Nanobody edits against a polyketide cyclase/dehydrase

The target is a polyketide cyclase/dehydrase from Micromonosporaceae.

Target sequence: MLDRLSVRRTVVVYGPRAADHVWDSYVRPQRWPEWSPQIRSVDYPAETLRPHTGGVVHGPVGLRAGFRITGVDPAGPVRSWTWSVSMLGVRLVLRHTVEPVAGGTRTGLTVDGPAPLVIGYLPVARSALRRLVSRDR

Starting nanobody, numbered sequentially along the chain: QVQLQESGGGLVQPGGSLRLSCAASGSTFRIFSMGWYRQVPGKERELVATISDDGDTVFADSARGRFTISRGNAKNTVYLQMNNLKPEDTAVYYCWSISISRGFTLTWGQGTQVTVSS

In silico complex, binder last:
């Protein structure tokens, strides 16, 4: 039912934090709770993200979501990584970008999946991304 | 536990308008998204429209351009304004929500009948 109509949405956020620091916060899952308030902890077998690996995100009130890392591109002018997240048989595909700009970083997130989940998630994601690109986080 | 209460259905002539309302109530919860499905007897339910907490919307092709969806800020209420109604819009319309409390919960209303007939 939830997976009958899929949509793709992109949110872009700008902030003063340096791009290398933003990238470091993305690719170290143990740091995700520092900027993403919906994440309490992460089970992941490596210090940094590696393609074709998986883990579990633990959220509030026992919420669990399994995930797999499908790509990590740390090179070039715009760095990116991709993952898929599964929860109760519903799958979201997410792509993050990090681009250095004058005065800080532009980070983007594209989410693809069932419409009610994608559009419901965007405000949560936008809030987390604003924290991620903020100074001294 | 979230409860949903629909209202606003009825009989209308082709070309007419109706406004459906759905109010969410219950214990402590946060609405993730809300919207409307409809069901013609003998067919599967289909998404009509959905709206997020911050006002983003998605419409099925059959509804685009004729229907609008909005929410009331203070009451966790969603409205479906249906204009230029056609006999093909005859269905039971169900409010639904996804909320966060002890996890993600999908809730359905009891449904309200919309009949478009001359």
């Amino acid at each position: 039912m939830l997976d009958r109509l899929s949509v793709r949405r992109t949110v872009v956020v700008y902030g003063p934090r340096a791009a290398d620091h933003v990238w470091d916060s993305y690719v170290r899952p143990q740091r995700w709770p520092e900027w993403s308030p919906q994440i309490r902890s992460v089970d992941y077998p490596a210090e940094t993200l590696r393609p074709h690996t998986g883990g579990v995100v633990h959220g509030p009130v026992g919420l669990r979501a399994g995930f797999r890392i499908t790509g990590v591109d740390p090179a070039g002018p715009v760095r990116s990584w991709t993952w898929s997240v599964s929860m109760l048989g519903v799958r979201l595909v997410l792509r993050h970008t990090v681009e250095p700009v004058a005065g800080g970083t532009r980070t983007g997130l594209t989410v693809d999946g069932p419409a009610p989940l994608v559009i419901g998630y965007l405000p949560v994601a936008r809030s987390a991304l604003r924290r991620l690109v903020s100074r001294d986080r | 536990q979230v409860q949903l209460q629909e209202s606003g259905g009825g009989l209308v002539q082709p070309g007419g308008s109706l406004r459906l309302s759905c109010a969410a109530s219950g214990s402590t919860f946060r609405i993730f998204s809300m919207g409307w499905y409809r069901q013609v007897p003998g067919k599967e339910r289909e998404l009509v429209a959905t709206i997020s907490d911050d006002g983003d919307t998605v419409f099925a092709d059959s509804a685009r351009g004729r229907f609008t969806i909005s929410r009331g800020n203070a009451k966790n209420t969603v409205y479906l304004q249906m204009n230029n109604l056609k006999p093909e819009d005859t269905a039971v319309y169900y409010c639904w929500s996804i909320s966060i409390s002890r996890g993600f919960t999908l809730t359905w209303g009891q449904g309200t009948q919309v009949t478009v007939s001359s």

Every structure and binding change here is a computed prediction, not a measurement.

The binder's Ser101, in CDR3, grazes the target's Val61. Does changing serine 101 to tryptophan outperform the starting design? Yes, it is predicted to, and this mutant becomes the parent sequence. Trp101 holds no steady contact, but the binder's Phe29 replaces its Arg102 against target Val61, and its Thr50 reaches target Ala115, so the benefit may be indirect.

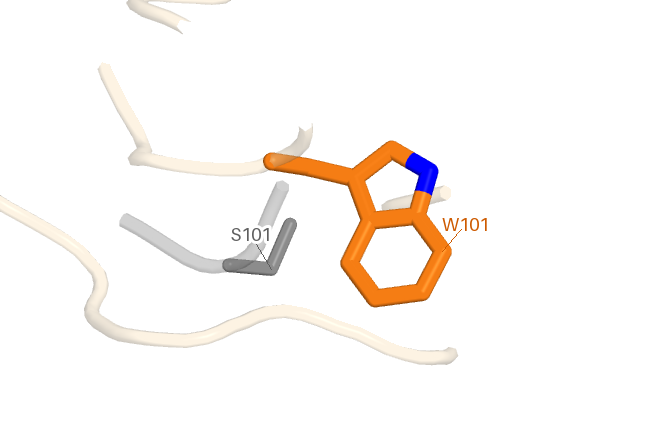
Serine 101 to tryptophan, old side chain gray and new orange, with no target residue (blue in close-ups) near enough to draw. Dashes in these pictures mark polar contacts in a single prediction; some don't hold up in repeat predictions, and the text doesn't count them.

The binder's Arg30 brushes target Pro123 and Val124, and its Ile100 brushes target Val61. Gain, loss or no change from arginine 30 to leucine plus isoleucine 100 to tyrosine? A large predicted loss. Leu30 has no steady partner, Tyr100 only grazes target Leu63, and the binder's Phe29 leaves Val61. Either edit could be responsible.

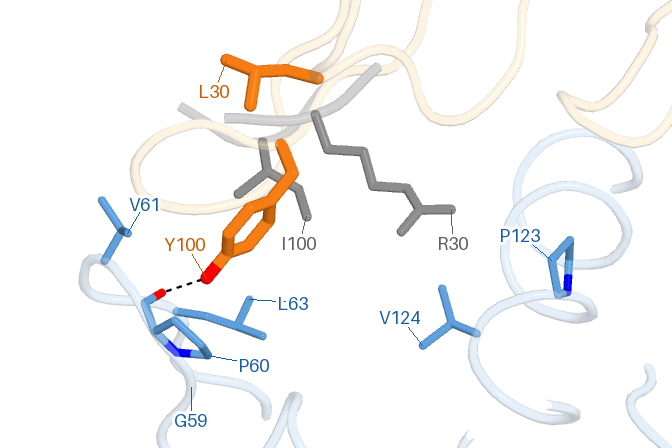
Arginine 30 to leucine and isoleucine 100 to tyrosine, with target Val61, Leu63, Pro123 and Val124.

Say we change the binder's arginine 102, which just reaches target Val61, to glutamine. Gain, loss, or no real change? A large computed loss, with no reliable placement on the target. So faint a contact does not explain it.

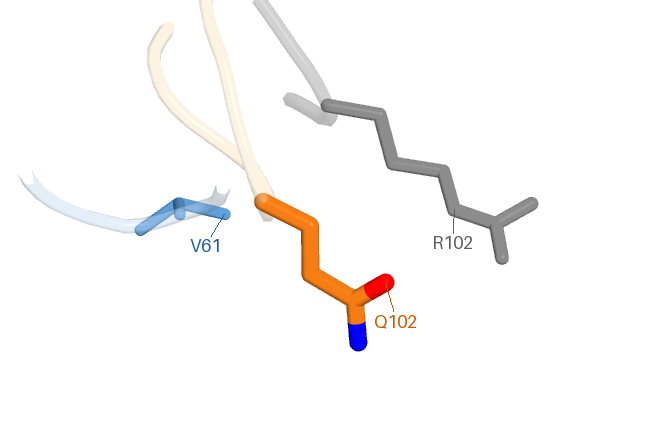
Arginine 102 to glutamine, overlaid on the parent pose beside target Val61.

The binder's Asp53, in CDR2, has no steady target contact. Compare the aspartate 53 to serine mutant with the parent sequence: which binds more tightly? The parent sequence, by a wide predicted margin. Ser53 grazes target Gln38, while the binder's Phe29 and Ile98 lose target Val61 and Pro116 respectively, suggesting that the nanobody sits differently.

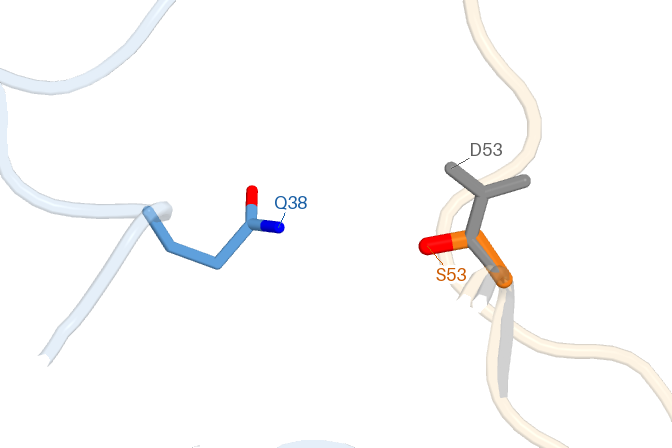
Aspartate 53 to serine near target Gln38, with the parent overlaid on the mutant's pose.

The binder's Ser52 rests on target Ile119, and its Ile98 nestles among target Leu2, Leu88, Pro116 and Leu117. Would serine 52 to isoleucine plus isoleucine 98 to leucine outcompete the parent sequence? No, it is expected to lose badly, and its bound position is uncertain. Either new shape might fit poorly; this mutant cannot separate them.

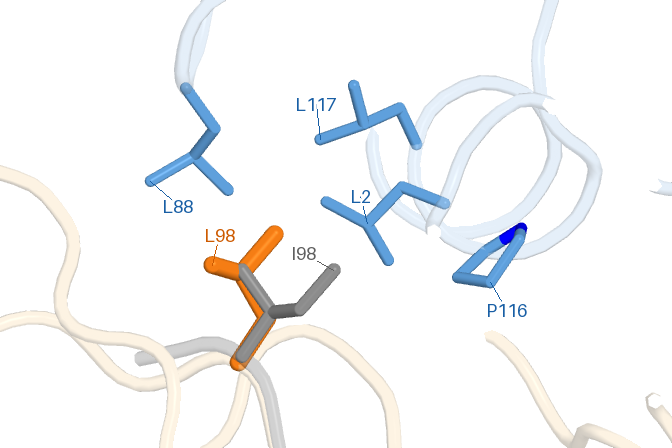
Isoleucine 98 to leucine, overlaid on the parent pose with target Leu2, Leu88, Pro116 and Leu117.

In that same hydrophobic cluster, does changing the binder's isoleucine 98 to valine outperform the parent sequence? No, it is predicted to underperform. Val98 keeps target Leu88 and Leu117 but loses Leu2 and Pro116, probably because it is one carbon smaller.

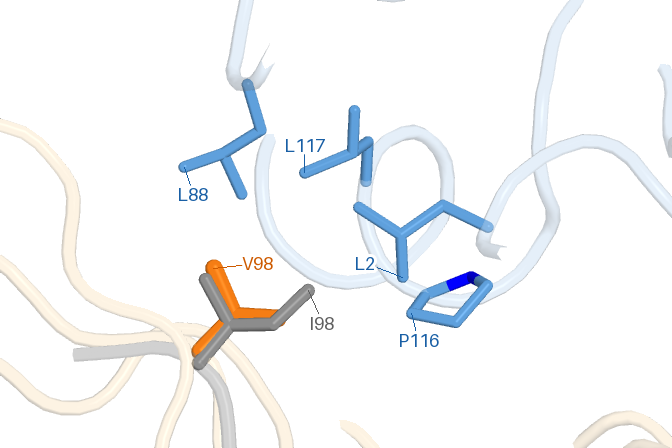
Isoleucine 98 to valine among target Leu2, Leu88, Pro116 and Leu117.

The binder's Phe29, in CDR1, lies against target Pro60 and Val61. Gain, loss or no change from phenylalanine 29 to tryptophan? A modelled loss. Trp29 keeps both partners, and the binder's Arg102 adds a backbone hydrogen bond to Val61, so the contacts leave the decline unexplained.

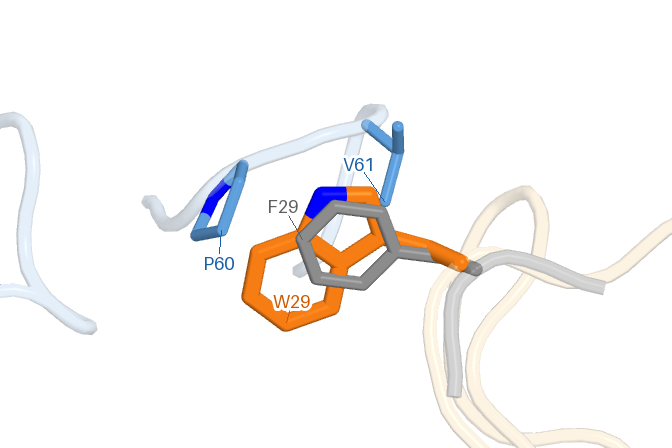
Phenylalanine 29 to tryptophan beside target Pro60 and Val61.

The binder's Thr50 sits against target Ala115, Pro116 and Ile119, while its Arg102 skims target Val61. Say we change threonine 50 to arginine and arginine 102 to methionine. Gain, loss, or no real change? A large predicted loss, with no convincing complex. A long, charged residue probably suits that nonpolar patch poorly, but replacing Arg102 was already costly alone, so the blame stays open.

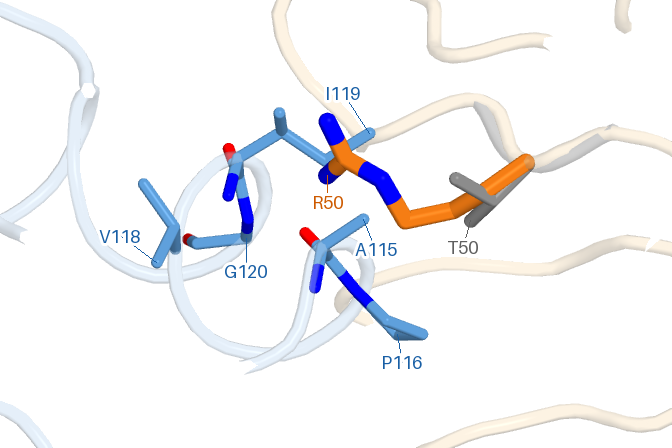
Threonine 50 to arginine, overlaid on the parent pose with target Ala115, Pro116 and Ile119.

The binder's Asp54 touches target Pro123 and forms a salt bridge with target Arg126. Which binds more tightly, the aspartate 54 to leucine mutant or the parent sequence? The prediction strongly favors the parent sequence. The mutant has no dependable pose, plausibly because leucine cannot pair with arginine's charge.

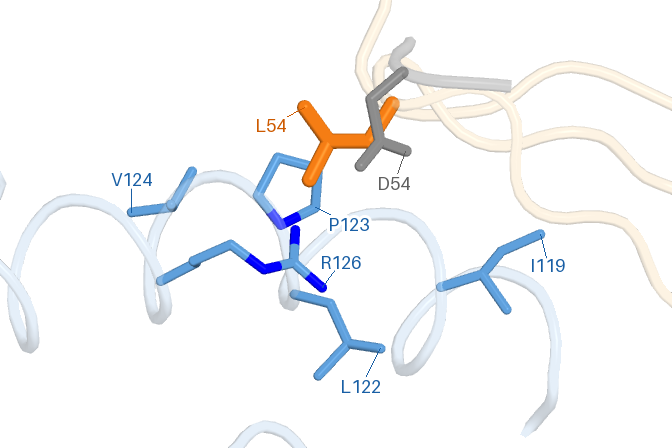
Aspartate 54 to leucine, overlaid on the parent pose near target Pro123 and Arg126.

The binder's Val58, in CDR2, meets target Leu5, Val7, Ala115 and Ile119. Would valine 58 to threonine outcompete the parent sequence? No, it is expected to lose heavily, and it cannot be placed with confidence. Threonine has nearly valine's shape, so the likely cost is a hydroxyl among nonpolar neighbors.

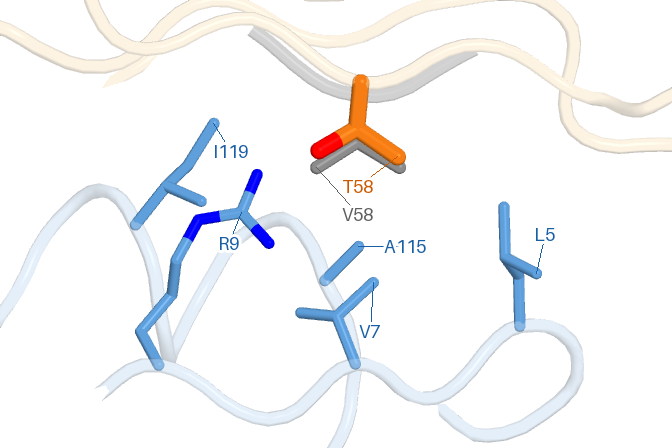
Valine 58 to threonine, overlaid on the parent pose with target Leu5, Val7, Ala115 and Ile119.

Facing those same four target residues, does changing the binder's valine 58 to alanine outperform the parent sequence? Yes, it is predicted to, and the edit is carried forward. Ala58 keeps only target Ile119. The binder's Leu47, Ser52 and Asp56 gain target Pro116, Pro123 and Leu122 respectively, although Asp56 loses its salt bridge to target Arg9 and binder Ile98 leaves target Leu117. A smaller, still nonpolar residue may let the surrounding surface settle closer.

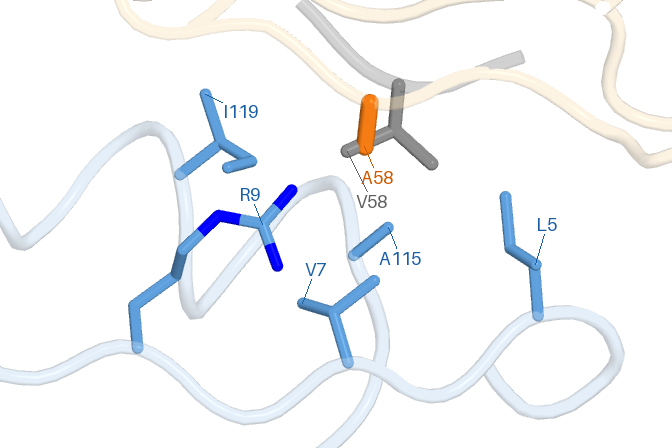
Valine 58 to alanine with target Leu5, Val7, Arg9, Ala115 and Ile119.

The binder's Ser33 hydrogen-bonds to the backbone of target Pro116, and its Gly103 skims target Val61 and Leu63. Gain, loss or no change from serine 33 to tyrosine plus glycine 103 to aspartate? A large computed loss, leaving the bound arrangement unclear. Tyrosine may crowd out the hydrogen bond, or aspartate may sit badly beside nonpolar residues.

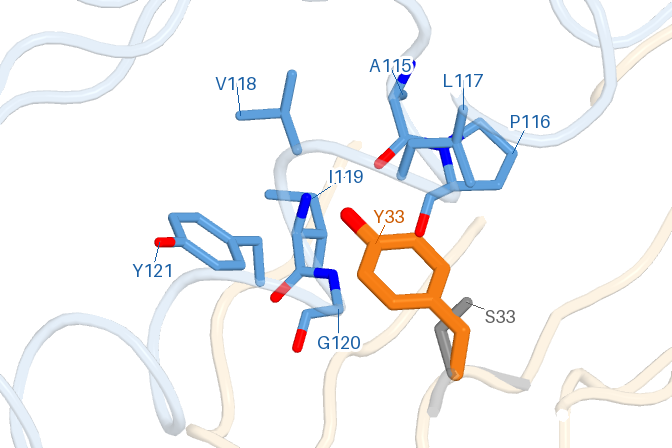
Serine 33 to tyrosine, overlaid on the parent pose along target Ala115 through Tyr121.

The binder's Ile98 now contacts target Leu88 and Pro116. Say we change isoleucine 98 to leucine alone. Gain, loss, or no real change? A large predicted loss. Leu98 trades target Leu88 for Leu117, the binder's Phe32 loses Leu117, and its Asp56 loses target Leu122 and a salt bridge to Arg126. Together with valine's result, this suggests that both isoleucine's size and its branching matter.

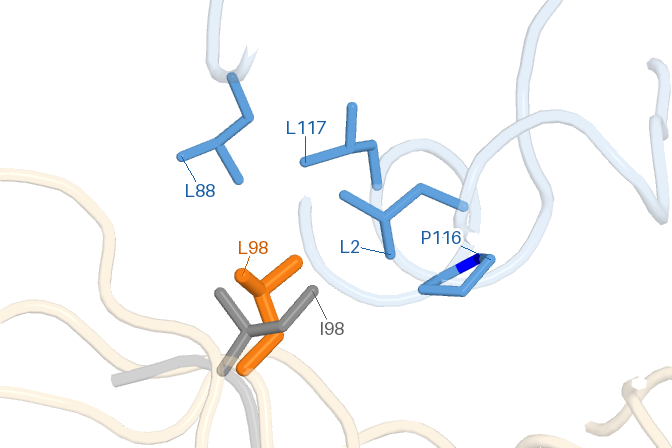
Isoleucine 98 to leucine among target Leu2, Leu88, Pro116 and Leu117.

The binder's Phe32, in CDR1, spans target Met87, Leu117, Gly120 and Tyr121. Compare phenylalanine 32 to isoleucine with the parent sequence: which binds more tightly? The parent sequence, by far, in the prediction. Ile32 retains only Gly120, and the binder's Phe29 leaves target Pro60 and Val61. Regained contacts, including binder Asp56's salt bridge to target Arg9, apparently cannot replace the broad aromatic ring.

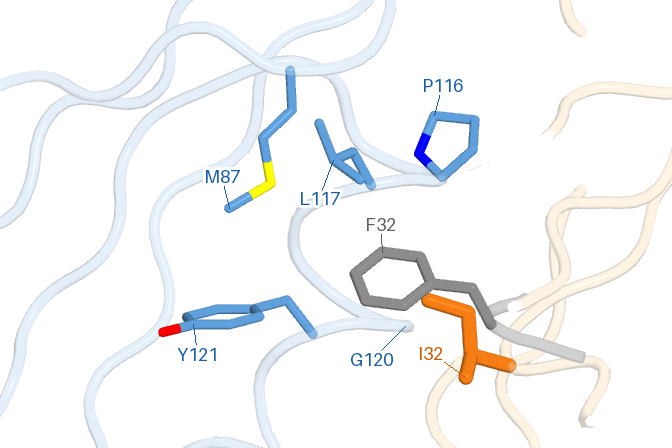
Phenylalanine 32 to isoleucine with target Met87, Leu117, Gly120 and Tyr121.

The binder's Gly103 lightly touches target Val61 and Leu63. Would glycine 103 to alanine outcompete the parent sequence? No, it is expected to fall far behind. Ala103 grazes only Leu63, and the binder's Phe29 loses target Pro60. CDR3 may need a backbone turn that glycine makes most easily.

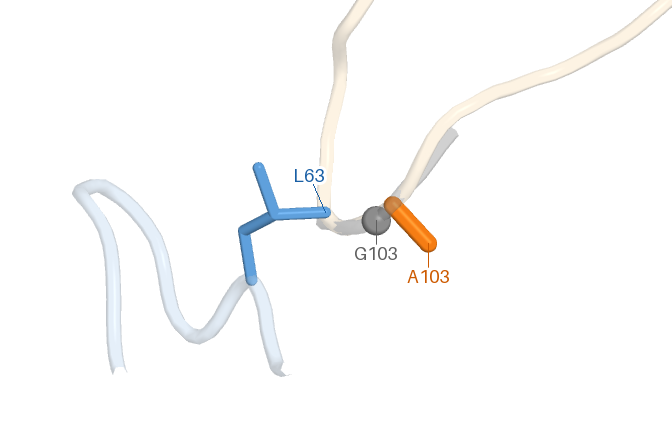
Glycine 103 to alanine beside target Leu63.

The binder's Asp54 meets target Pro123 and Arg126, while its Leu106 just reaches target Met1. Does aspartate 54 to glutamate plus leucine 106 to phenylalanine outperform the parent sequence? Yes, it is predicted to, and both edits are kept. Glu54 preserves the packing and salt bridge, and Phe106 lies against target Met1 and Leu2, though binder Asp56 leaves target Ile119. The ring's added contact may help, but neither edit is tested alone.

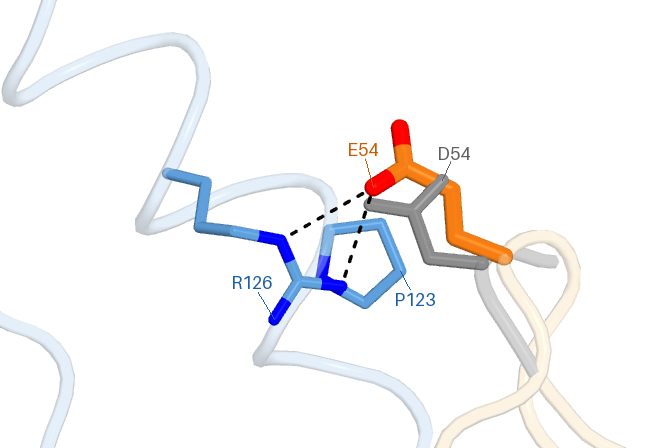
Aspartate 54 to glutamate with target Pro123 and Arg126.

The best design therefore combines serine 101 to tryptophan, valine 58 to alanine, aspartate 54 to glutamate and leucine 106 to phenylalanine. It is predicted to bind far better than the start, with a confidently modelled interface.

Final sequence: QVQLQESGGGLVQPGGSLRLSCAASGSTFRIFSMGWYRQVPGKERELVATISDEGDTAFADSARGRFTISRGNAKNTVYLQMNNLKPEDTAVYYCWSISIWRGFTFTWGQGTQVTVSS

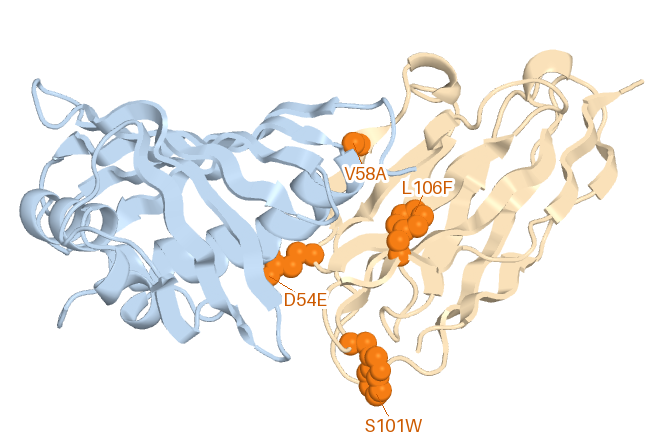
The final complex, target pale blue and binder pale orange, with side chains that differ from the start as orange spheres.

So what does this target want? The predictions favor nonpolar coverage of its helix from Ala115 to Arg126, with the binder supplying aromatic Phe32, isoleucine at 98 and small, nonpolar Ala58. They favor an acid at binder position 54 facing target Arg126. The best model also keeps hydrogen bonds from binder Ser33 to the backbone of target Pro116 and from the backbone of binder Thr57 to target Arg9, plus a salt bridge from binder Glu44 to target Arg4. The binder's aromatic Tyr37, Phe106 and Trp108 gather around target Met1, and its Phe104 covers target Leu63, Met87 and Leu88.

On the binder, the predictions disfavor a hydroxyl at 58, losing the charge at 54 or the ring at 32, reshaping Ile98 and enlarging Phe29. They also favor keeping Asp53, Arg102 and Gly103, which shows that a residue with little target contact is not necessarily free to change.